Side-chain replacements in a helical minibinder against a bacterial DUF4280 protein

The target is a bacterial DUF4280 domain-containing protein, or possibly one domain of it, and the binder is a 70-residue miniprotein with three helices. Nothing here has been tested at the bench: every structure and every effect on binding is a model's prediction.

Target sequence: MAGKALTDQSSMQCPHGATISATGTSSLKAAGGTVLTATDSFSIAGCPFQLPTTPPTPSPCVQVVWIVPDIFTRAGAPTLSESSVGLCFAATGLPQGPVVVVNTQQSLSTR

Starting binder sequence: SRSYKLKNPEDFVAALRKALKTGDSDEREKEIRDIIDEYVKQNPEGDPESLAKFKKKMLKLIEKALAARE

Predicted starting complex, target first:
Amino acid sequence: MAGKALTDQSSMQCPHGATISATGTSSLKAAGGTVLTATDSFSIAGCPFQLPTTPPTPSPCVQVVWIVPDIFTRAGAPTLSESSVGLCFAATGLPQGPVVVVNTQQSLSTR
Amino acid sequence: SRSYKLKNPEDFVAALRKALKTGDSDEREKEIRDIIDEYVKQNPEGDPESLAKFKKKMLKLIEKALAARE
């Protein structure tokens, strides 16, 4: 299912709307991009999240770790798809929430 | 009784991946819930309300991902 793979052209965000950038290292291609794996590098830029303390404490998402790549085939290649579950963490290890996949171009149904 | 050493995100995810291999669905769900509860407990500086939402969303997303695989 060609639109289901995550690639370096996919739009991904942390739960707080910051852009997640990925570098694909595989030789696999889908939808004009390089298919991502759980071991590829993911970076998060500009997460604005603050803990609701007094005063607010910055706690931006800085790390992505994937728990549900295509591992349900039991240790095959760890490629990523829209059904994969990635988690974002603050630098302290505080869990922030799941990776959000944004596929606006493929979701547009108007003509 | 189960004891989890979940000091960092990598250990947390490794524990979840291991629990996902449990064949019995009821036992798998309990293991996942226990792992999430323990990790949240080990990160007490987080906002309690935000951590509760994280747990709820995590359980839902994992269940959805398992259903999509099957």

In the starting design, helix 1 lies against the target's strands. Its Pro9, Phe12, Val13 and Leu16 cover a largely hydrophobic patch that includes the target's Val65, Ile67, Leu87 and Phe89. Binder Glu10 forms a hydrogen bond with target Gln63, and Arg17 forms one with the backbone of Trp66. From helix 2, Tyr39 rests on the target's Phe89 and Pro95 and bonds to the backbone of Gly93. Helix 3 runs from the target's Pro95, past Leu87 and Val85, to Val68. Each mutant below is made from, and compared with, the best design so far, called the parent.

1. The first mutant combines E38R, V40L and A65I. Glu38 and Val40, in helix 2, make no lasting contact with the target, while Ala65, in helix 3, rests on target Val68. Swapped into the parent, these replacements are predicted to boost binding. The binder shifts its position: Leu40 reaches target Pro95, Ile65 meets Val68, Ile71 and Val85, and Arg38 stays clear of the interface. Binder Phe12 trades target Leu87 for Pro95, and Leu16 leaves Ile67. The larger aliphatic side chains probably bury more hydrophobic surface, although this mutant cannot separate their contributions. It becomes the parent.

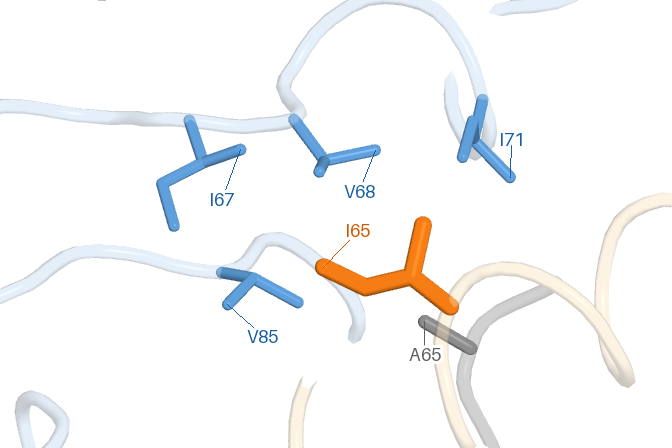
A65I beside target Ile67, Val68, Ile71 and Val85, with the old binder laid onto the new pose; in the close-ups the old side chain is gray, the new one orange and the target's residues blue. The close-ups each come from a single predicted structure, whose polar contacts are dashed; the text goes by what most predictions agree on, which may be fewer bonds.

2. Next come D47I and F54M. Asp47, in the loop before helix 3, touches target Thr53, and Phe54, within that helix, lies among the target's Phe49, Leu51, Leu94 and Gln96. The binder bearing both replacements is predicted to stick far worse than the parent. It cannot be placed on the target with confidence, so there are no new contacts to interpret. Either replacement, or the combination, could be responsible, and the parent is kept.

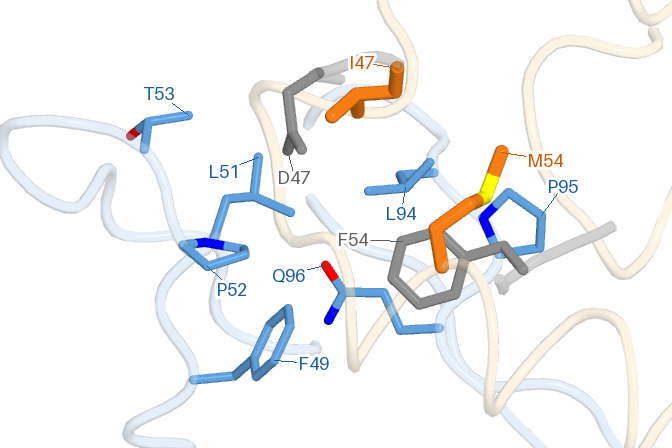
F54M and D47I near target Phe49, Leu51, Thr53 and Leu94, with the mutant laid onto the parent's pose.

3. R17Q shortens a helix 1 side chain that lies against target Ile67, and removes its charge. The replacement is a predicted loss for binding. Gln17 sits against target Val68 instead and forms a hydrogen bond with its backbone, while binder Phe12 loses Pro95 and Phe54 loses Gln96. The new bond apparently fails to make up for the packing given up in this arrangement. The parent stays.

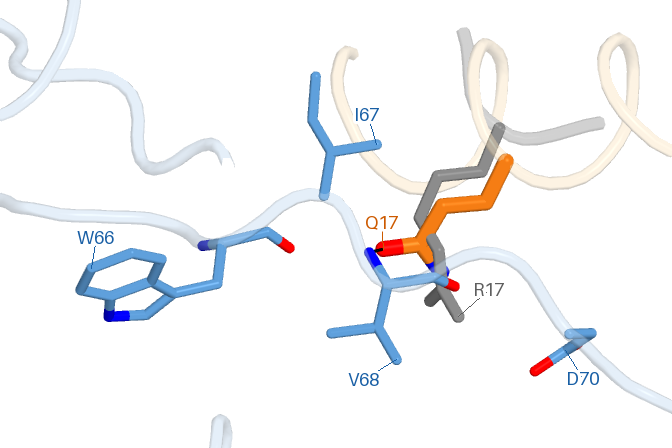
R17Q beside target Trp66, Ile67, Val68 and Asp70.

4. D47E lengthens the acidic loop residue that touches target Thr53 by one methylene group. From the model, it seems that this mutant binds less strongly than the parent. Glu47 only grazes Thr53. Since the charge is unchanged, the shorter aspartate may simply fit this loop better, and it is retained.

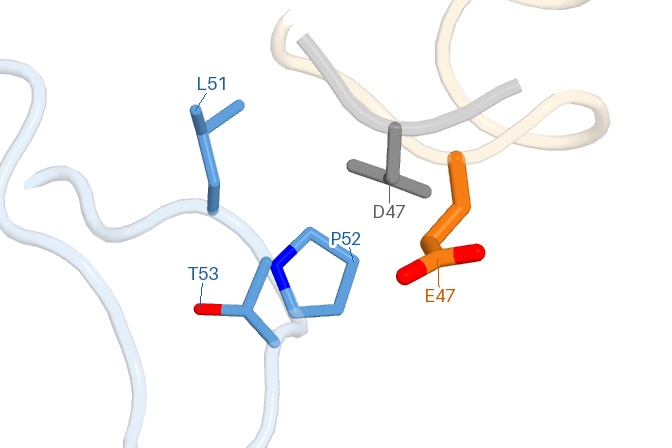
D47E near target Leu51, Pro52 and Thr53.

5. This mutant pairs R17Q with S50I. Arg17 lies against target Ile67, and Ser50, in helix 3, only brushes the target's Leu51 and Pro52. Predicted affinity goes up. Ile50 settles on Pro52, whose nonpolar ring suits an aliphatic partner. Gln17 now stays against Ile67 and bonds to the backbone of Trp66 and Ile67, and binder Leu16 regains Ile67. Because R17Q alone fares worse in the same parent, S50I makes the difference, either directly or by letting the glutamine sit differently. Both are carried forward.

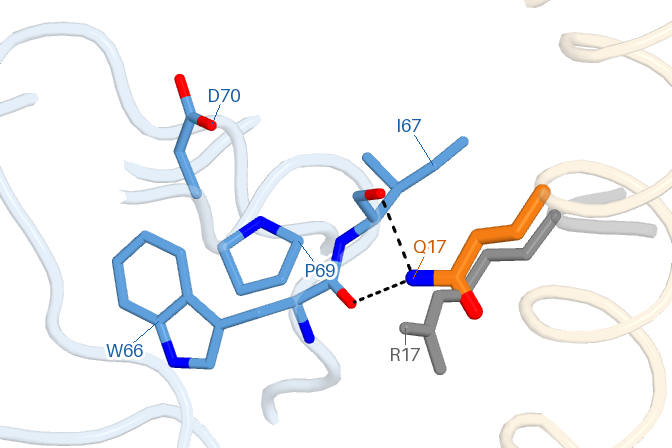
R17Q beside target Trp66, Ile67, Pro69 and Asp70.

6. G46V adds a side chain to the loop before helix 3, where Gly46 has no steady contact with the target. Introduced into the parent, it strengthens modelled binding. Val46 barely reaches target Leu94, but binder Phe54 gains a contact with Pro95. So light a touch hardly explains the gain; valine may instead restrict the flexible loop and help to position helix 3. This mutant is the new parent.

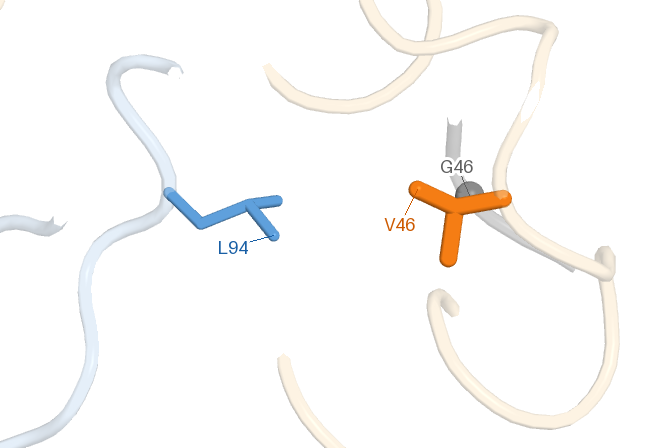
G46V near target Leu94.

7. E10Y and L61F introduce aromatic rings. Glu10, in helix 1, is hydrogen bonded to target Gln63, and Leu61, in helix 3, nestles among Val85, Leu87 and Pro98. The binder bearing this pair is expected to hold the target less well than the parent. Tyr10 preserves the bond and adds Val65, while Phe61 keeps the leucine's partners and adds Ile67. However, binder Gln17 loses its bond to Ile67, and Ile65 loses Val68. The extra bulk may displace these neighbours. Neither replacement is kept.

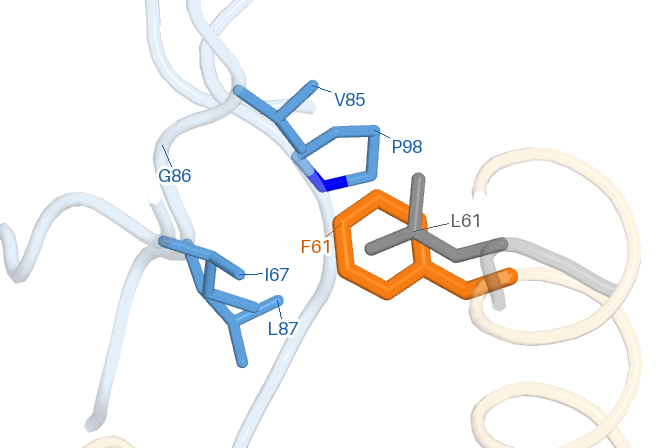
L61F among target Ile67, Val85, Leu87 and Pro98.

8. Q17I replaces the glutamine that lies on target Ile67 and bonds to the backbone of Trp66 and Ile67. The change is roughly neutral for predicted binding. Ile17 cannot make side-chain hydrogen bonds, but it rests on Ile67 and Val68. Binder Leu16 and Leu20 come off Ile67, and Phe54 leaves Phe49. Hydrophobic contact at position 17 seems able to stand in for the polar bonds, without any net benefit. Gln17 remains.

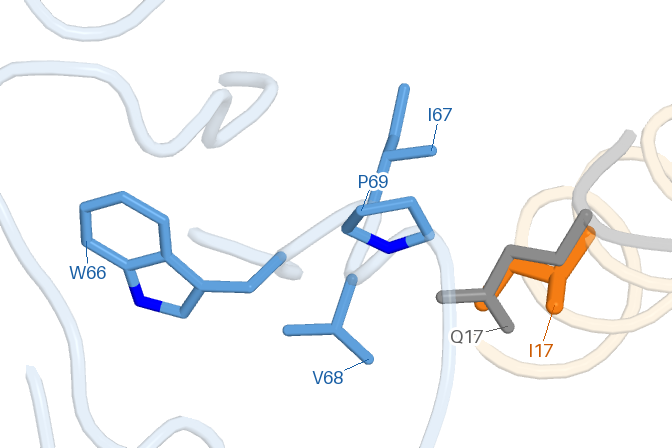
Q17I beside target Trp66, Ile67, Val68 and Pro69.

9. E10R, N43Q and L61K are made together. Glu10 bonds to target Gln63, the loop residue Asn43 touches Leu94, and Leu61 contacts Val85, Leu87 and Pro98. It appears from the prediction that this mutant binds far less strongly than the parent. Gln43 keeps Leu94 and adds a bond to the backbone of Thr92, but Arg10 merely skims Gln63 and Val65, Lys61 loses Leu87, and Gln17 loses its backbone bonds. A charged lysine in a hydrophobic site is a plausible cause, as is the broken bond to Gln63. The parent is unchanged.

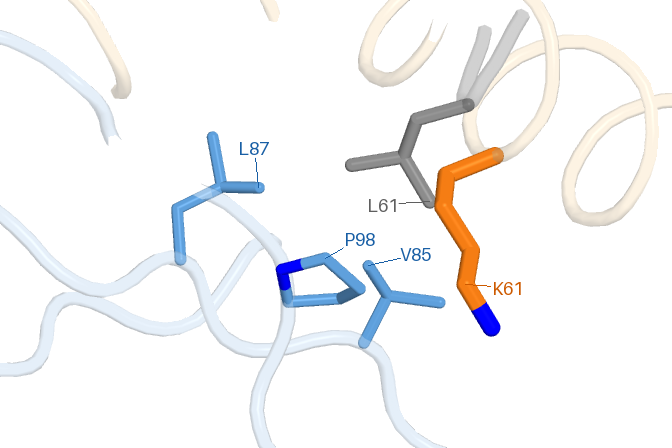
L61K among target Val85, Leu87 and Pro98.

10. N43L and F54T alter residues that share target Leu94 as a partner. Phe54 also contacts Phe49, Leu51, Pro95 and Gln96. Predicted affinity stays about the same. The small Thr54 retains only Leu94 and Pro95, but Leu43 lies on Gly93 and Leu94, and binder Ile50 picks up Leu51. These additions may offset the missing ring, which is evidently dispensable in this combination. The parent is kept.

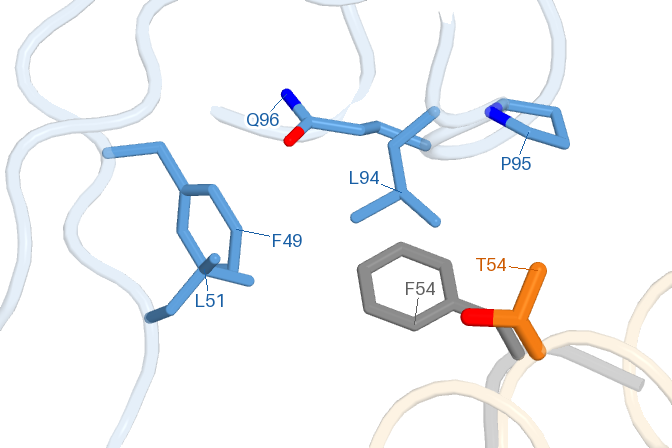
F54T among target Phe49, Leu51, Leu94, Pro95 and Gln96.

11. R69A trims a residue near the end of helix 3 that makes no lasting contact with the target. Placed in the parent, it does not appreciably alter computed binding. Ala69 also stays clear of the target, as fits a position outside the interface. The replacement is not adopted.

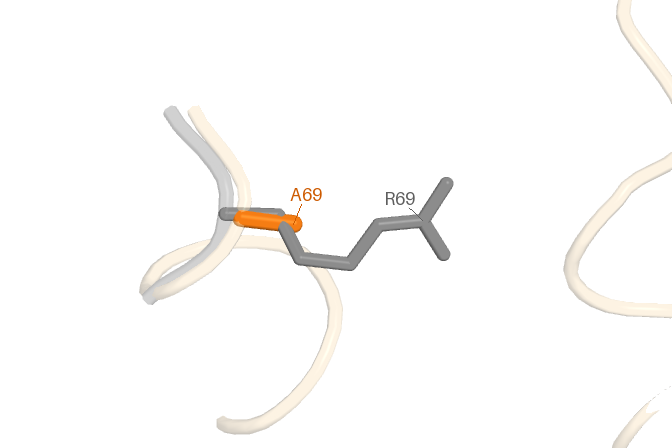
R69A, with no target residue close enough to be drawn.

12. The next replacements are E10L, Y39H and N43L. Glu10 bonds to target Gln63, Tyr39 lies on Gly93 and Pro95 while bonding to the Gly93 backbone, and Asn43 touches Leu94. The binder bearing all three is predicted to stick worse than the parent. Leu10 exchanges the hydrogen bond for contact with Val65, and His39 keeps its bond but loses the tyrosine's packing. Leu43 sits as it does in mutant 10, so suspicion falls more on the other two replacements. None is carried forward.

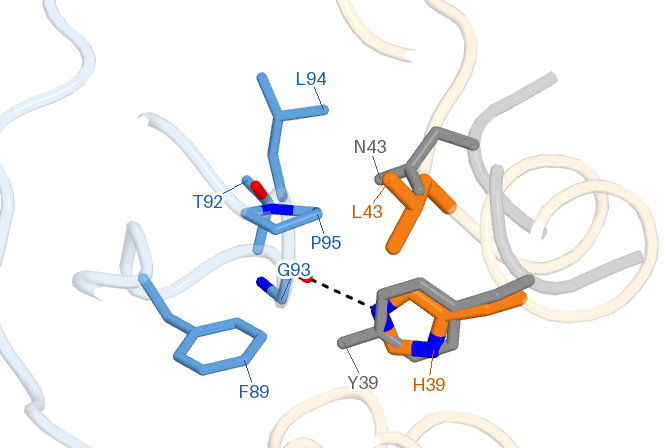
Y39H and N43L near target Phe89, Gly93, Leu94 and Pro95.

13. This mutant carries S3N, I50S and I65M. Ser3 makes no steady target contact, Ile50 rests on target Pro52, and Ile65 meets Ile67, Val68 and Val85. Together the replacements are a large predicted loss for binding. Asn3 remains off the interface, Ser50 lets go of Pro52, and Met65 holds Val85 but trades its other partners for Pro69. Binder Gln17 moves to Val68, as in mutant 3, which also pairs it with Ser50. The result is consistent with a role for both isoleucines in seating helix 3, though it isolates neither. The parent stands.

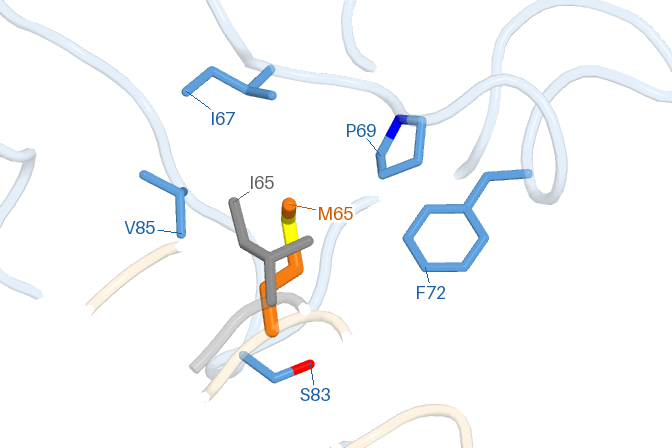
I65M near target Ile67, Pro69, Phe72 and Val85, with the old binder laid onto the new pose.

14. L40A shortens the helix 2 residue that touches target Pro95. The model suggests that this mutant binds less strongly than the parent. Ala40 no longer reaches the target, and more distant contacts also lapse: binder Leu16 and Leu20 with Ile67, and Phe54 with Phe49. Since valine also falls short of Pro95 in the starting design, leucine's reach probably matters here. Leu40 is retained.

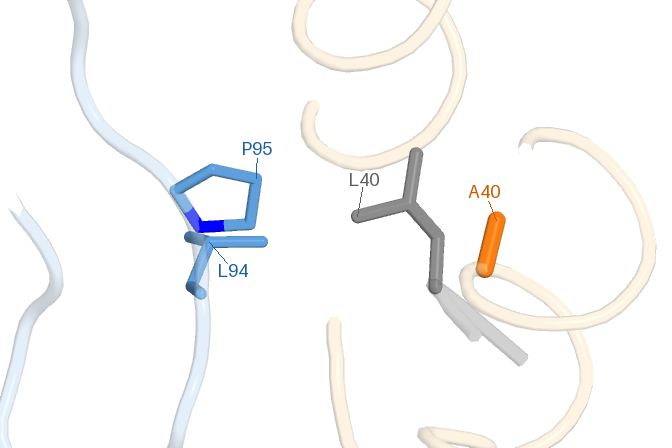
L40A near target Leu94 and Pro95.

15. V13E and L16M both lie in helix 1. Val13 contacts the target's Val65, Ile67 and Phe89, and Leu16 contacts Ile67. Predicted affinity goes down sharply. Met16 still touches Ile67, but Glu13 keeps only Val65, and binder Phe12 and Leu20 lose Pro95 and Ile67, respectively. A carboxylate is costly to bury on a hydrophobic patch, which makes V13E the likelier cause, although it is not tested alone. The parent is kept.

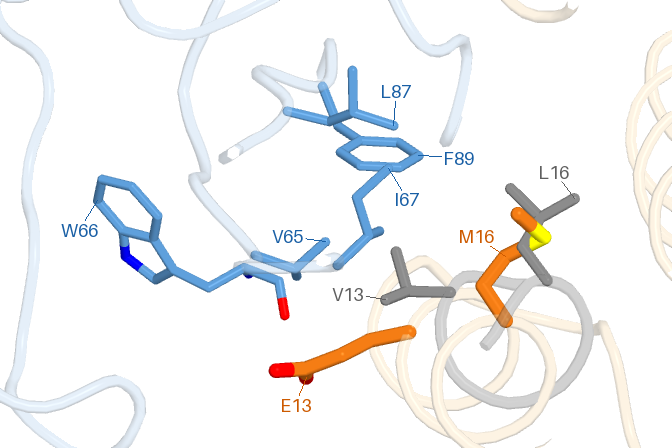
V13E and L16M against target Val65, Ile67, Leu87 and Phe89.

16. V13Y, L16V and F54L change the sizes of hydrophobic residues. Val13 meets target Val65, Ile67 and Phe89, Leu16 meets Ile67, and Phe54 spans Phe49, Leu51 and Leu94 through Gln96. Swapped into the parent, the set is predicted to impair binding severely. Tyr13 gains Trp66 but loses Phe89, Val16 still touches Ile67, and Leu54 retains only Leu94. Because mutant 10 tolerates a smaller residue at 54, the lost ring need not be the cause; tyrosine may be too bulky for the valine's site. These replacements are discarded.

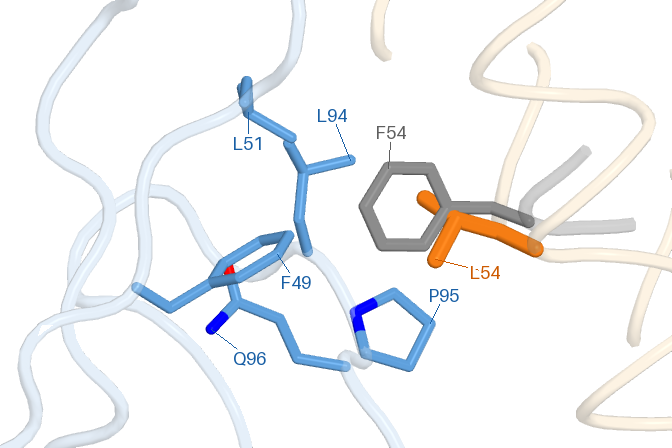
F54L among target Phe49, Leu51, Leu94, Pro95 and Gln96.

The best design overall is mutant 6, which carries R17Q, E38R, V40L, G46V, S50I and A65I. It is predicted to bind far better than the starting design, and its interface is modelled with confidence.

Final binder sequence: SRSYKLKNPEDFVAALQKALKTGDSDEREKEIRDIIDRYLKQNPEVDPEILAKFKKKMLKLIEKILAARE

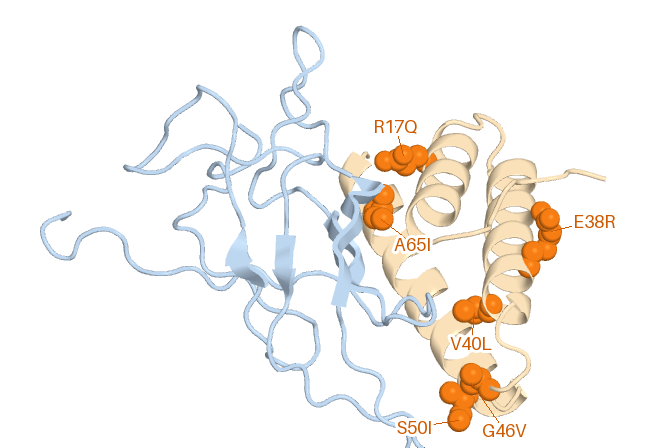
The final complex, with the target in pale blue, the binder in pale orange and the side chains that differ from the start as orange spheres.

For this target, the predictions favor a broad hydrophobic face with side chains sized to their sites. On the target's strands, compact Val13 covers Val65, Ile67 and Phe89, supported by the binder's Pro9, Phe12, Leu16 and Leu20. Aliphatic Met58, Leu61 and Ile65 cover the adjoining surface formed by Val68, Val85, Leu87 and Pro98. Against the target's loops, the favored residues are Leu40 and Tyr39 at Pro95, and Ile50 at Pro52. Position 54 can be phenylalanine or, together with Leu43, threonine, and valine is preferred to glycine at 46.

Hydrogen bonds from binder Glu10 to Gln63 and from Tyr39 to the Gly93 backbone are worth preserving, though neither is tested alone. With Ile50 present, position 17 accepts glutamine or isoleucine. The predictions argue against shortening Leu40, lengthening Asp47, or pairing Gln17 with Ser50. They also caution against charges or aromatic rings at 13 and 61, on the evidence of mutants with several replacements.